Substitutions at a nanobody's interface with an MTTase N-terminal domain

The starting design is a 126-residue nanobody (VHH) modelled against the MTTase N-terminal domain of tRNA-2-methylthio-N(6)-dimethylallyladenosine synthase from Opitutus terrae.

Target sequence: NRVHIKTYGCQMNERDSEAVAAMLRARGYRIVADENDCDILLLNTCSVRDAAEQKAIGKAGYLQQRKKKQPDFVLGILGCMAQNRGASLLDQLPDVDLIVGTQKFHQVPGYLDNLRA

Starting design: EVQLVESGGGLVQPGGSLRLSCAASGFSFSSLSIIHWVRRAPGKGEELVARIYLRTGRTYYADSVKGRFTISADISKNTAYLQMNSLRVEDTAVYYCARTEYVSLGGAIIRRSTHWGQGTLVTVSS

Structure prediction before any mutation:
């Protein structure tokens, strides 16, 4: 139940990350500062600039490899990139567990509960 | 009962061809399915050989097999295929088919499951 939220982009993304963190704490998830100490890693991403988007995709690609050594590791993509690209992210990131756009952030705790069930 | 069953493996000479099949029963492939072919050679780890994303038909191939292998799927038959041409001794491995299924819940895309087959042995030897 250890969750790390890595936030890319603007002030609005930071506020969204704090809101998601608060909802997760209320559900009994523990927010951790070290991405290497988590069971769940959520990338809150912005698609404002192509270079920033490619950095986030690259990071997600690297993180997918973690599942080889930590099979219960959960990787999620949140934010504008998730909102804009939706299922098309699976073309590049076929091992990601969760893609949630900005309009559905309030449902992230429920989605994580379903993934763990 | 949910199953993926690989078939089509066997012994073949270098330069030969084989076509592997991966049939699903107990569930259906969908547009949010990703089909993977993964191989494990003796004494080696897993290597992703090919993927097909059924939403768009987009494919991926490992550099070691590009131009020689072709992945495809027939959703109506719940079957995926790996056409292997110009086989080399280093292609010798157990080949596994896997399917990752996603669902759309209110616009969110959530991984539901990954299923693996039992594998089929391909031996390339003169």
């Amino acid at each position: 139940n250890r969750v790390h939220i890595k936030t890319y982009g603007c002030q609005m993304n930071e506020r969204d990350s704090e809101a998601v963190a608060a909802m997760l704490r209320a559900r009994g998830y523990r927010i951790v500062a070290d991405e290497n100490d988590c069971d769940i890693l959520l990338l809150n991403t912005c698609s404002v600039r192509d270079a920033a988007e490619q950095k986030a995709i690259g990071k997600a690609g690297y993180l997918q490899q973690r599942k080889k050594k930590q099979p219960d590791f959960v990787l999620g993509i949140l934010g504008c990139m998730a909102q804009n690209r939706g299922a098309s992210l699976l073309d590049q990131l076929p091992d990601v567990d969760l893609i949630v756009g900005t309009q559905k952030f309030h449902q992230v705790p429920g989605y994580l509960d379903n993934l763990r069930a | 009962e949910v199953q993926l069953v690989e078939s089509g493996g066997g012994l073949v000479q270098p330069g030969g061809s084989l076509r592997l099949s991966c049939a699903a029963s107990g569930f259906s492939f969908s547009s949010l399915s990703i089909i993977h072919w993964v191989r494990r050679a003796p004494g080696k780890g897993e290597e992703l050989v090919a993927r097909i994303y059924l939403r768009t038909g987009r494919t991926y191939y490992a550099d070691s097999v590009k131009g020689r292998f072709t992945i495809s799927a027939d959703i109506s038959k719940n079957t995926a295929y790996l056409q292997m041409n110009s086989l080399r001794v280093e292609d010798t491995a157990v080949y596994y088919c896997a399917r990752t299924e996603y669902v759309s819940l209110g616009g969110a895309i959530i991984r539901r499951s990954t299923h693996w087959g039992q594998g089929t042995l391909v031996t390339v030897s003169s």

Numbering runs sequentially along each chain and follows no antibody scheme. The binder's I34, in CDR1, rests on target P94, while R51, Y53 and R55 of CDR2 cover the target's helix and loop from A87 to D95. In CDR3, Y102 reaches target L90, P94 and V96, and I109 and R111 pair backbone to backbone with target I99 and D97. Binder A108 and I110 lie on a largely nonpolar patch around target Y111.

All structures here are computed, and every statement about binding is a prediction from those models, not a measurement. Each variant makes substitutions in the best binder so far, called the reference, and is compared with it.

Q: Binder R111 forms a salt bridge with target D97 but also lies near the positive target K67. Is the R111E version a better binder than the reference?

A: No, it is predicted to be a far poorer one. It cannot be placed reliably on the target, so its contacts are unknown. A likely cause is repulsion between the glutamate and target D97.

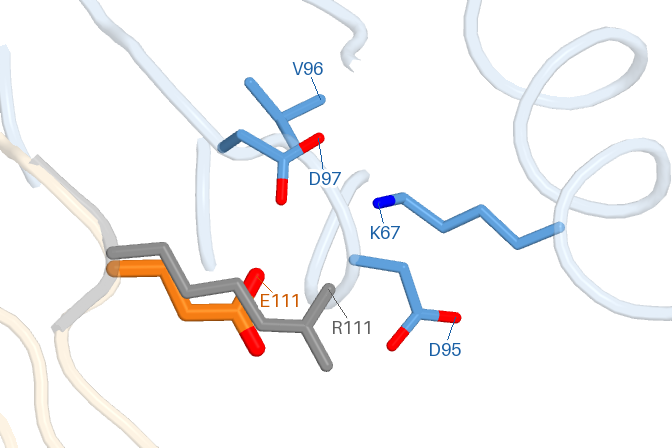
R111E is shown beside target K67, D95 and D97, with the old side chain gray, the new one orange and target residues blue. Only one of the repeated predictions is pictured each time, with dashes for its possible hydrogen bonds; the discussion ignores those that don't recur across predictions.

Q: Binder Y102 touches target L90 and hydrogen bonds to the backbone of target P94 and V96. What is the verdict on Y102F: tighter, looser or the same?

A: About the same in the model, so the tyrosine stays. Phenylalanine gives up the hydrogen bonds but lies against target L90 and V96, which suggests that the ring matters more than the hydroxyl.

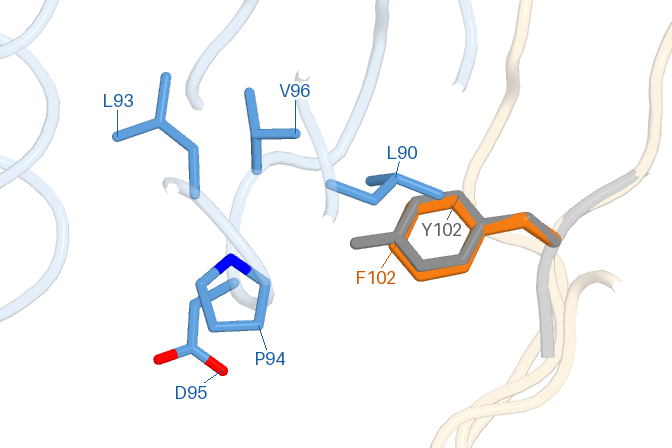
Y102F is shown with target L90, P94 and V96.

Q: Binder R51 touches target P94 and pairs with target D95, while Y102 meets the same loop and target L90. True or false: R51Y/Y102A binds less tightly than the reference?

A: True, it is predicted to bind less tightly and is dropped. No dependable bound arrangement emerges. Losing the salt bridge, losing the ring at 102 or adding a ring at 51 could each contribute.

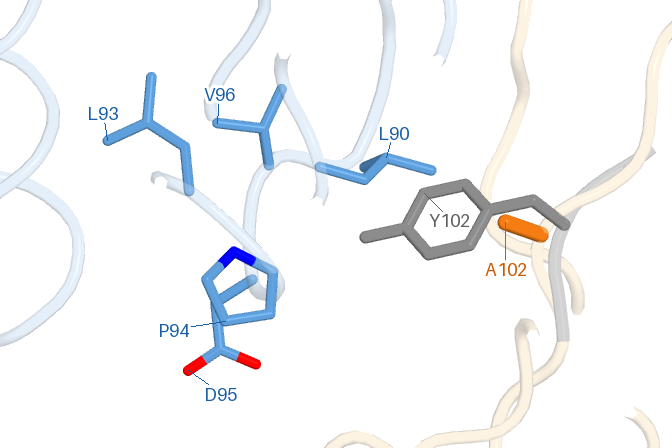
Y102A is shown with target L90, P94, D95 and V96.

Q: Binder I34 touches only target P94. If we swap in I34Y, does the binder hold on any differently?

A: Not really; the predicted hold is as before, and the reference stands. Tyrosine keeps the P94 contact and hydrogen bonds to the backbone of target L90. Binder R55 and A108 come away from target A87 and V100, perhaps offsetting that gain.

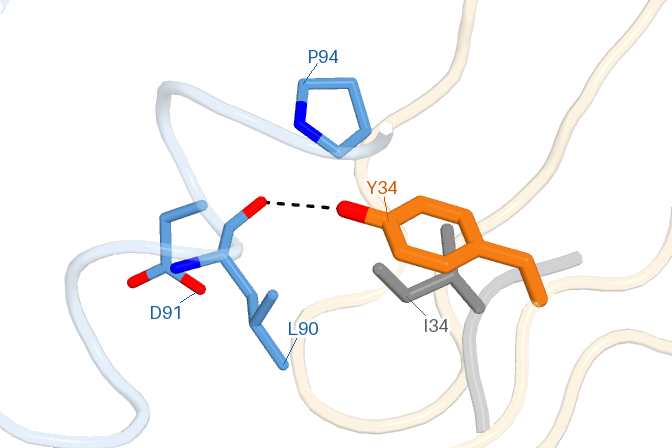
I34Y is shown with target L90, D91 and P94.

Q: Binder I110 nestles among target L98, Y111 and L115. Is binding lost with I110Y?

A: Probably; predicted binding seems to decline, and isoleucine stays. Tyrosine still reaches target L98 and L115 but trades Y111 for N114, and binder I109 stops packing against target I99. The long, polar-tipped ring may fit this nonpolar patch less neatly.

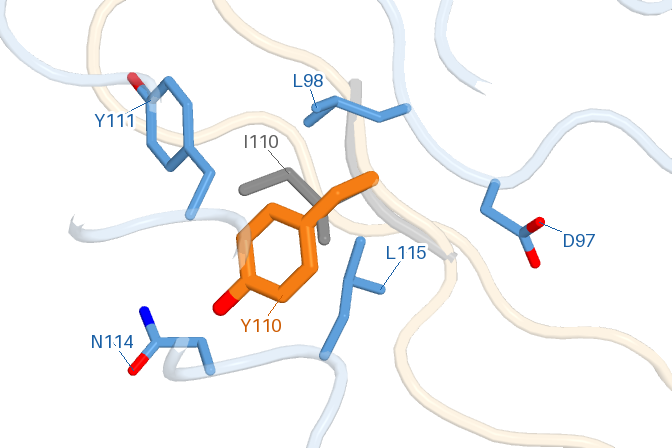
I110Y is shown with target L98, Y111, N114 and L115.

Q: Binder T56 only grazes target D91, and R111 holds target D97 through both side chain and backbone. Does T56K/R111H make a better binder?

A: No, it is predicted to be on par and is not kept. Lysine finds no lasting partner, while histidine loses the salt bridge but retains the packing and backbone bond with target D97. A positive charge at 111 therefore looks dispensable, at least in this pairing.

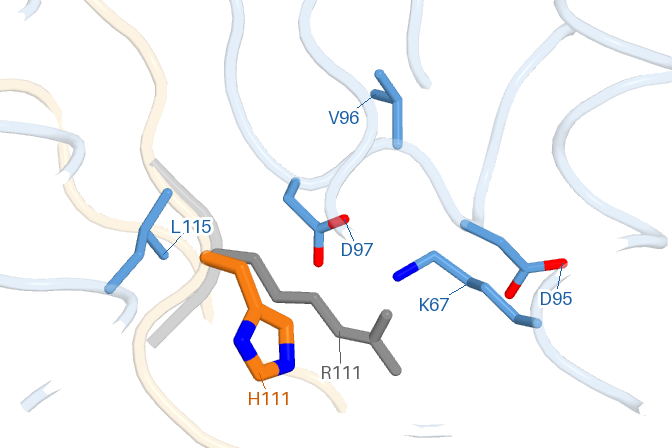
R111H is shown with target K67, D95 and D97.

Q: The reference still has I34 resting on target P94. Is binding with I34F tighter, looser or the same?

A: Much tighter by prediction, and this variant becomes the reference. Phenylalanine spans target L90 and P94, and binder T56 gains a hydrogen bond to target D91, although R51 loses its salt bridge and A108 leaves target V100. The ring probably covers this nonpolar spot more fully. Tyrosine brings no such gain, perhaps because its hydroxyl seats the ring differently.

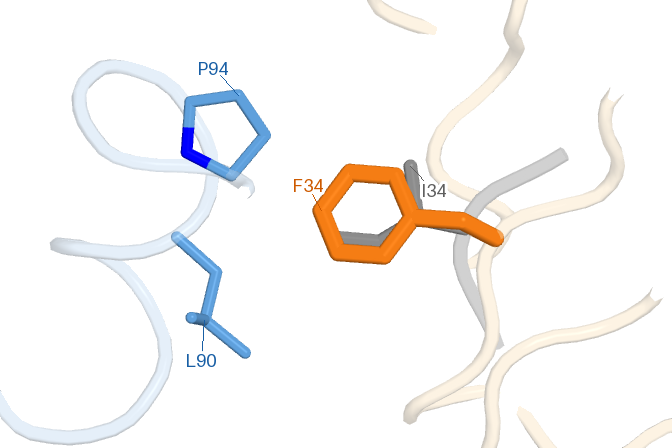
I34F is shown with target L90 and P94.

Q: Binder Y102 sits against target L90 and bonds to the adjoining loop. True or false: Y102E weakens binding?

A: True, predicted binding is far weaker, and the variant is discarded with no trustworthy model of its contacts. Glutamate probably fails by removing the ring and placing a charge beside a leucine and backbone carbonyls.

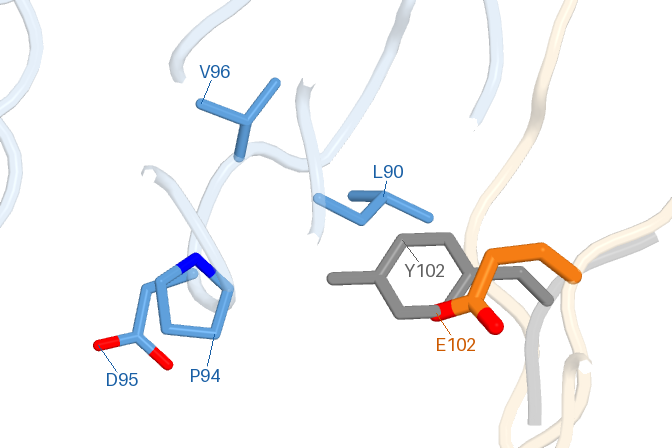
Y102E is shown with target L90, P94, D95 and V96.

Q: Binder Y53 lies on target L90 and D91 and bonds to the backbone of target A87, while T56 bonds to D91. Does Y53F/T56H change the hold?

A: Not appreciably in the model, so neither substitution is kept. Phenylalanine preserves the packing, histidine only brushes target D91, and the hydrogen bonds go. New contacts from binder L105 and A108 to target Y111 and V100 may compensate.

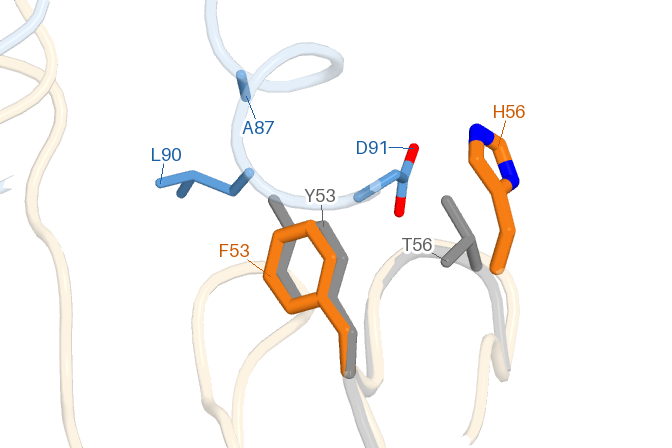
Y53F/T56H is shown with target A87, L90 and D91.

Q: Y53F alone removes the hydroxyl from the binder residue that bonds to target A87. Is binding lost?

A: No, it is predicted to be preserved, and the reference is unchanged. The ring still lies on target L90 and D91, so the missing hydrogen bond appears to be worth little.

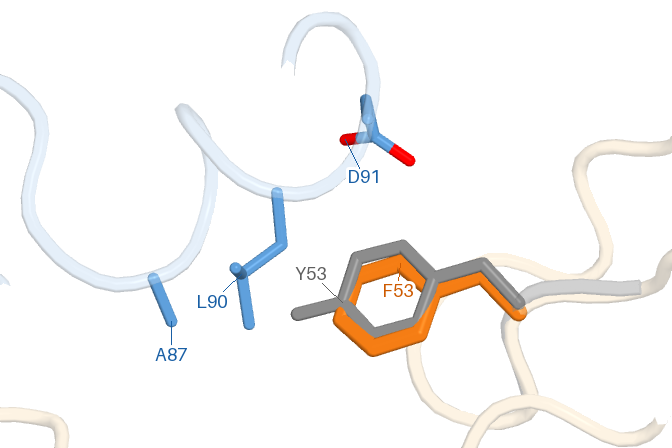
Y53F is shown with target A87, L90 and D91.

Q: Binder R58 leans on target D91. Is the R58H version a better binder?

A: No, the two are computed to be on par, and arginine stays. Histidine touches target D91 and hydrogen bonds to it, but binder R55 loses contact with target A87. These changes may cancel.

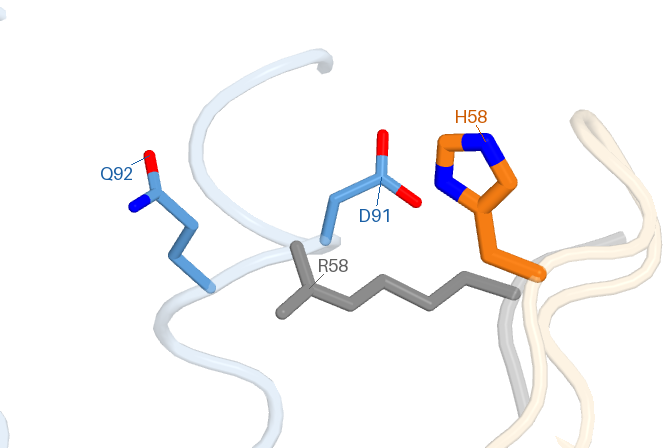
R58H is shown with target D91 and Q92.

Q: Binder Y53 meets target A87, L90 and D91, and I110 meets target L98, Y111 and L115. What is the verdict on Y53L/I110W: tighter, looser or the same?

A: About the same by prediction, so it is set aside. Leucine keeps target L90 and D91, while tryptophan keeps only target Y111. Binder G107 gains a backbone bond to target G101, but binder T56 and L105 lose their hydrogen bonds. One substitution could be masking the other.

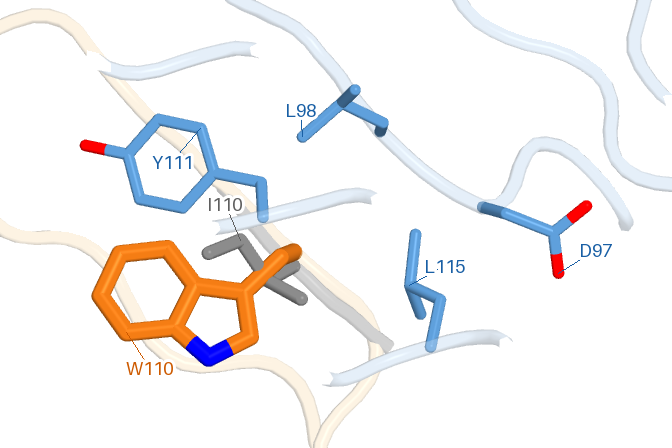
I110W is shown with target L98, Y111 and L115.

Q: Binder Y102 offers a ring to target L90 and hydrogen bonds to target P94 and V96. True or false: Y102M binds less tightly?

A: True, it is predicted to bind far less tightly and is rejected. Methionine touches target L90 without the hydrogen bonds, binder F34 loses L90, and binder Y53 and R55 lose target A87. Since phenylalanine is tolerated here, a flat ring probably supports the surrounding packing in a way a flexible chain cannot.

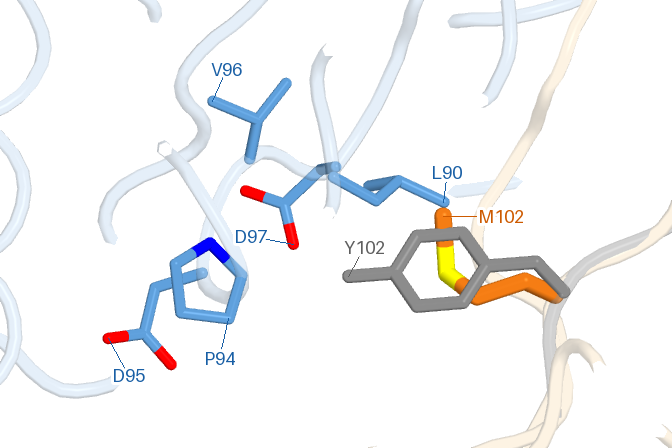
Y102M is shown with target L90, P94 and V96.

Q: Binder R58 touches target D91 without a salt bridge. If we swap in R58T, does the binder hold on any differently?

A: Yes, it is predicted to hold slightly better, and it becomes the reference. Threonine hydrogen bonds to target D91. Histidine does so too without benefit, so threonine's small size may be part of the advantage.

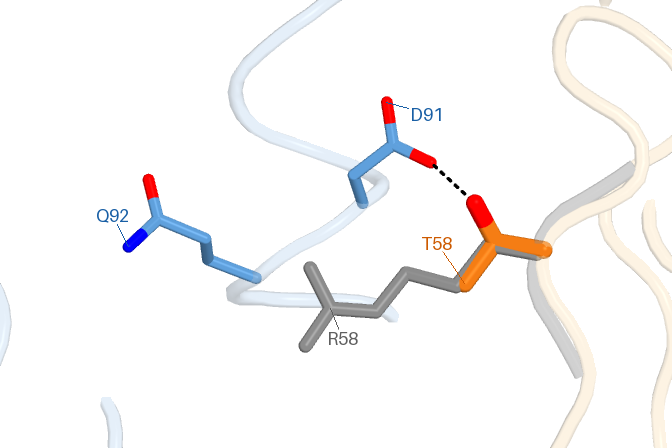
R58T is shown with target D91 and Q92.

Q: Binder A108 now touches only target Y111. Is binding lost with A108V?

A: Probably; the prediction leans toward a decline, and the variant is not adopted. Valine reaches target V100 and K104 as well as Y111, so the contacts do not explain the result.

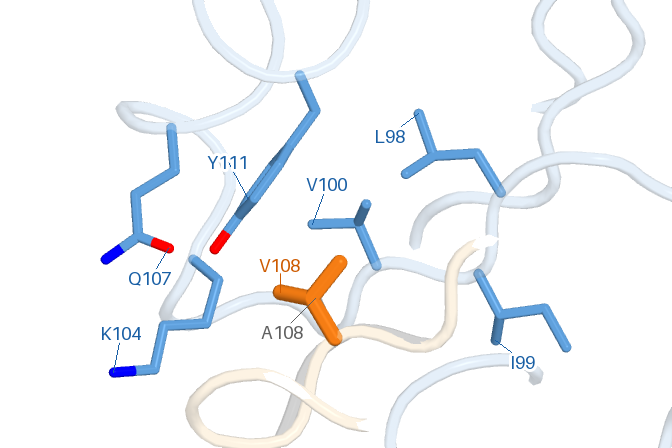
A108V is shown with target V100, K104 and Y111.

Q: Binder E101 has no regular partner on the target, and A108 rests on target Y111. Does E101P/A108V make a better binder?

A: Yes, a slightly better one by prediction, and both substitutions enter the reference. Valine makes the same contacts as it does alone, and proline makes no lasting ones. Comparison with A108V alone points to E101P, which may stiffen CDR3 or remove an unhelpful negative charge.

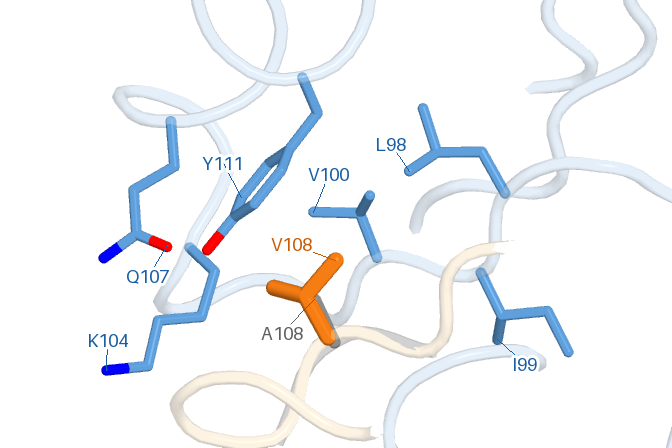
A108V is shown with target V100, K104 and Y111.

Q: Binder R55 touches target A87, and Y102 meets target L90, P94 and V96. Is binding with R55Y/Y102F tighter, looser or the same?

A: The same, roughly, in the model, and the reference stands. The new tyrosine lies on target A87 and S88, and phenylalanine keeps target L90 without the backbone bonds. Again the hydroxyl at 102 looks optional.

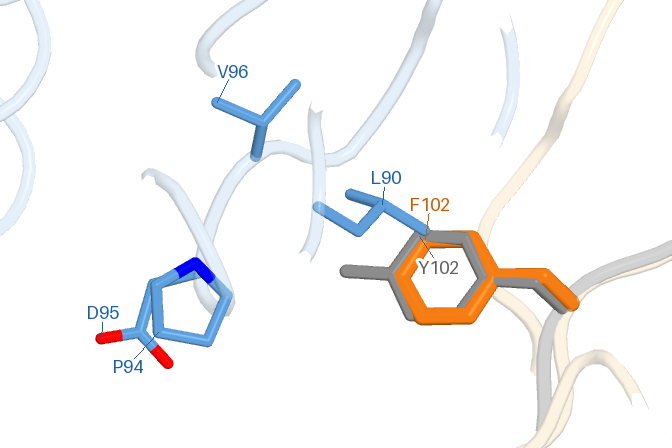
Y102F is shown with target L90, P94 and V96.

Q: Y102W enlarges the binder ring that lies between target L90 and the backbone of P94 and V96. True or false: it binds less tightly?

A: True, predicted binding is weaker, so tyrosine stays. Tryptophan touches target L90 and P94 and bonds to the V96 backbone, but binder I109 leaves target A87, and R111 loses a salt bridge it makes with target D95 in the reference. The extra bulk may displace nearby parts of CDR3.

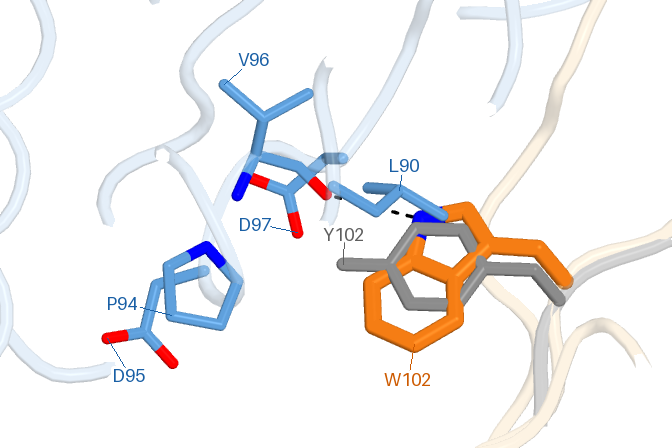
Y102W is shown with target L90, P94, D95 and V96.

Q: Binder Y53 bonds to target A87 and lies on L90 and D91, while T56 touches and bonds to target D91. Does Y53L/T56S change the hold?

A: Yes, the binder is predicted to hold on better, and this becomes the reference. Leucine keeps the packing without the A87 bond, serine keeps the hydrogen bond to target D91, and binder R55 regains a salt bridge with D91. Smaller side chains may let CDR2 settle around the aspartate, though neither substitution can be credited alone.

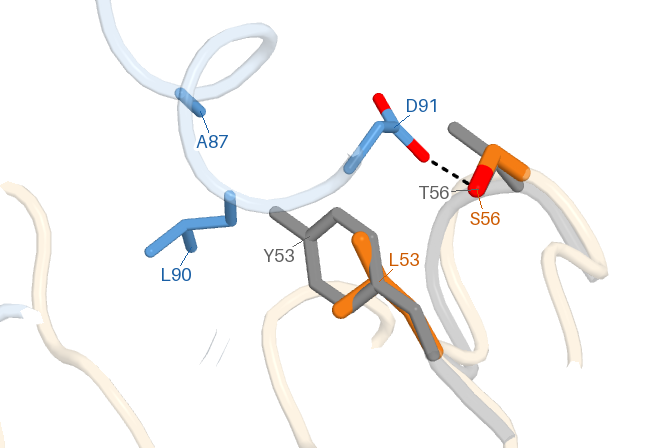
Y53L/T56S is shown with target A87, L90 and D91.

That variant is the best overall. It carries I34F/Y53L/T56S/R58T/E101P/A108V, has a confidently modelled interface and is predicted to bind far better than the starting design.

Final design: EVQLVESGGGLVQPGGSLRLSCAASGFSFSSLSFIHWVRRAPGKGEELVARILLRSGTTYYADSVKGRFTISADISKNTAYLQMNSLRVEDTAVYYCARTPYVSLGGVIIRRSTHWGQGTLVTVSS

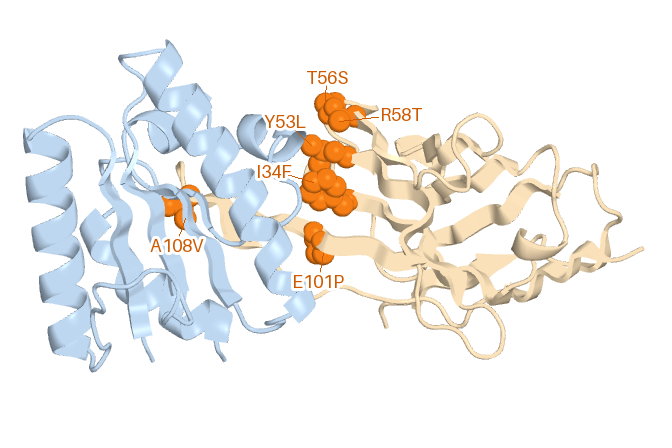
The whole final complex is shown with the target pale blue, the binder pale orange and the side chains that differ from the start as orange spheres.

The predictions favor a binder that covers target L90 and P94 with well-fitted nonpolar surfaces. That means phenylalanine at binder position 34 and tyrosine or phenylalanine at 102. Around target D91 they favor small hydrogen-bonding side chains, with threonine at 58 and serine at 56, the latter together with leucine at 53, while binder R55 supplies a salt bridge.

Along CDR3, the favored designs keep the backbone pairing of binder I109 and R111 with target I99 and D97, and keep isoleucine at 110 against target Y111 and L115. Valine at 108 is favored only alongside proline at 101. The predictions argue against glutamate at binder positions 102 and 111, against a flexible or oversized side chain at 102, and probably against tyrosine at 110. An added contact or hydrogen bond is not in itself a sign of better predicted binding.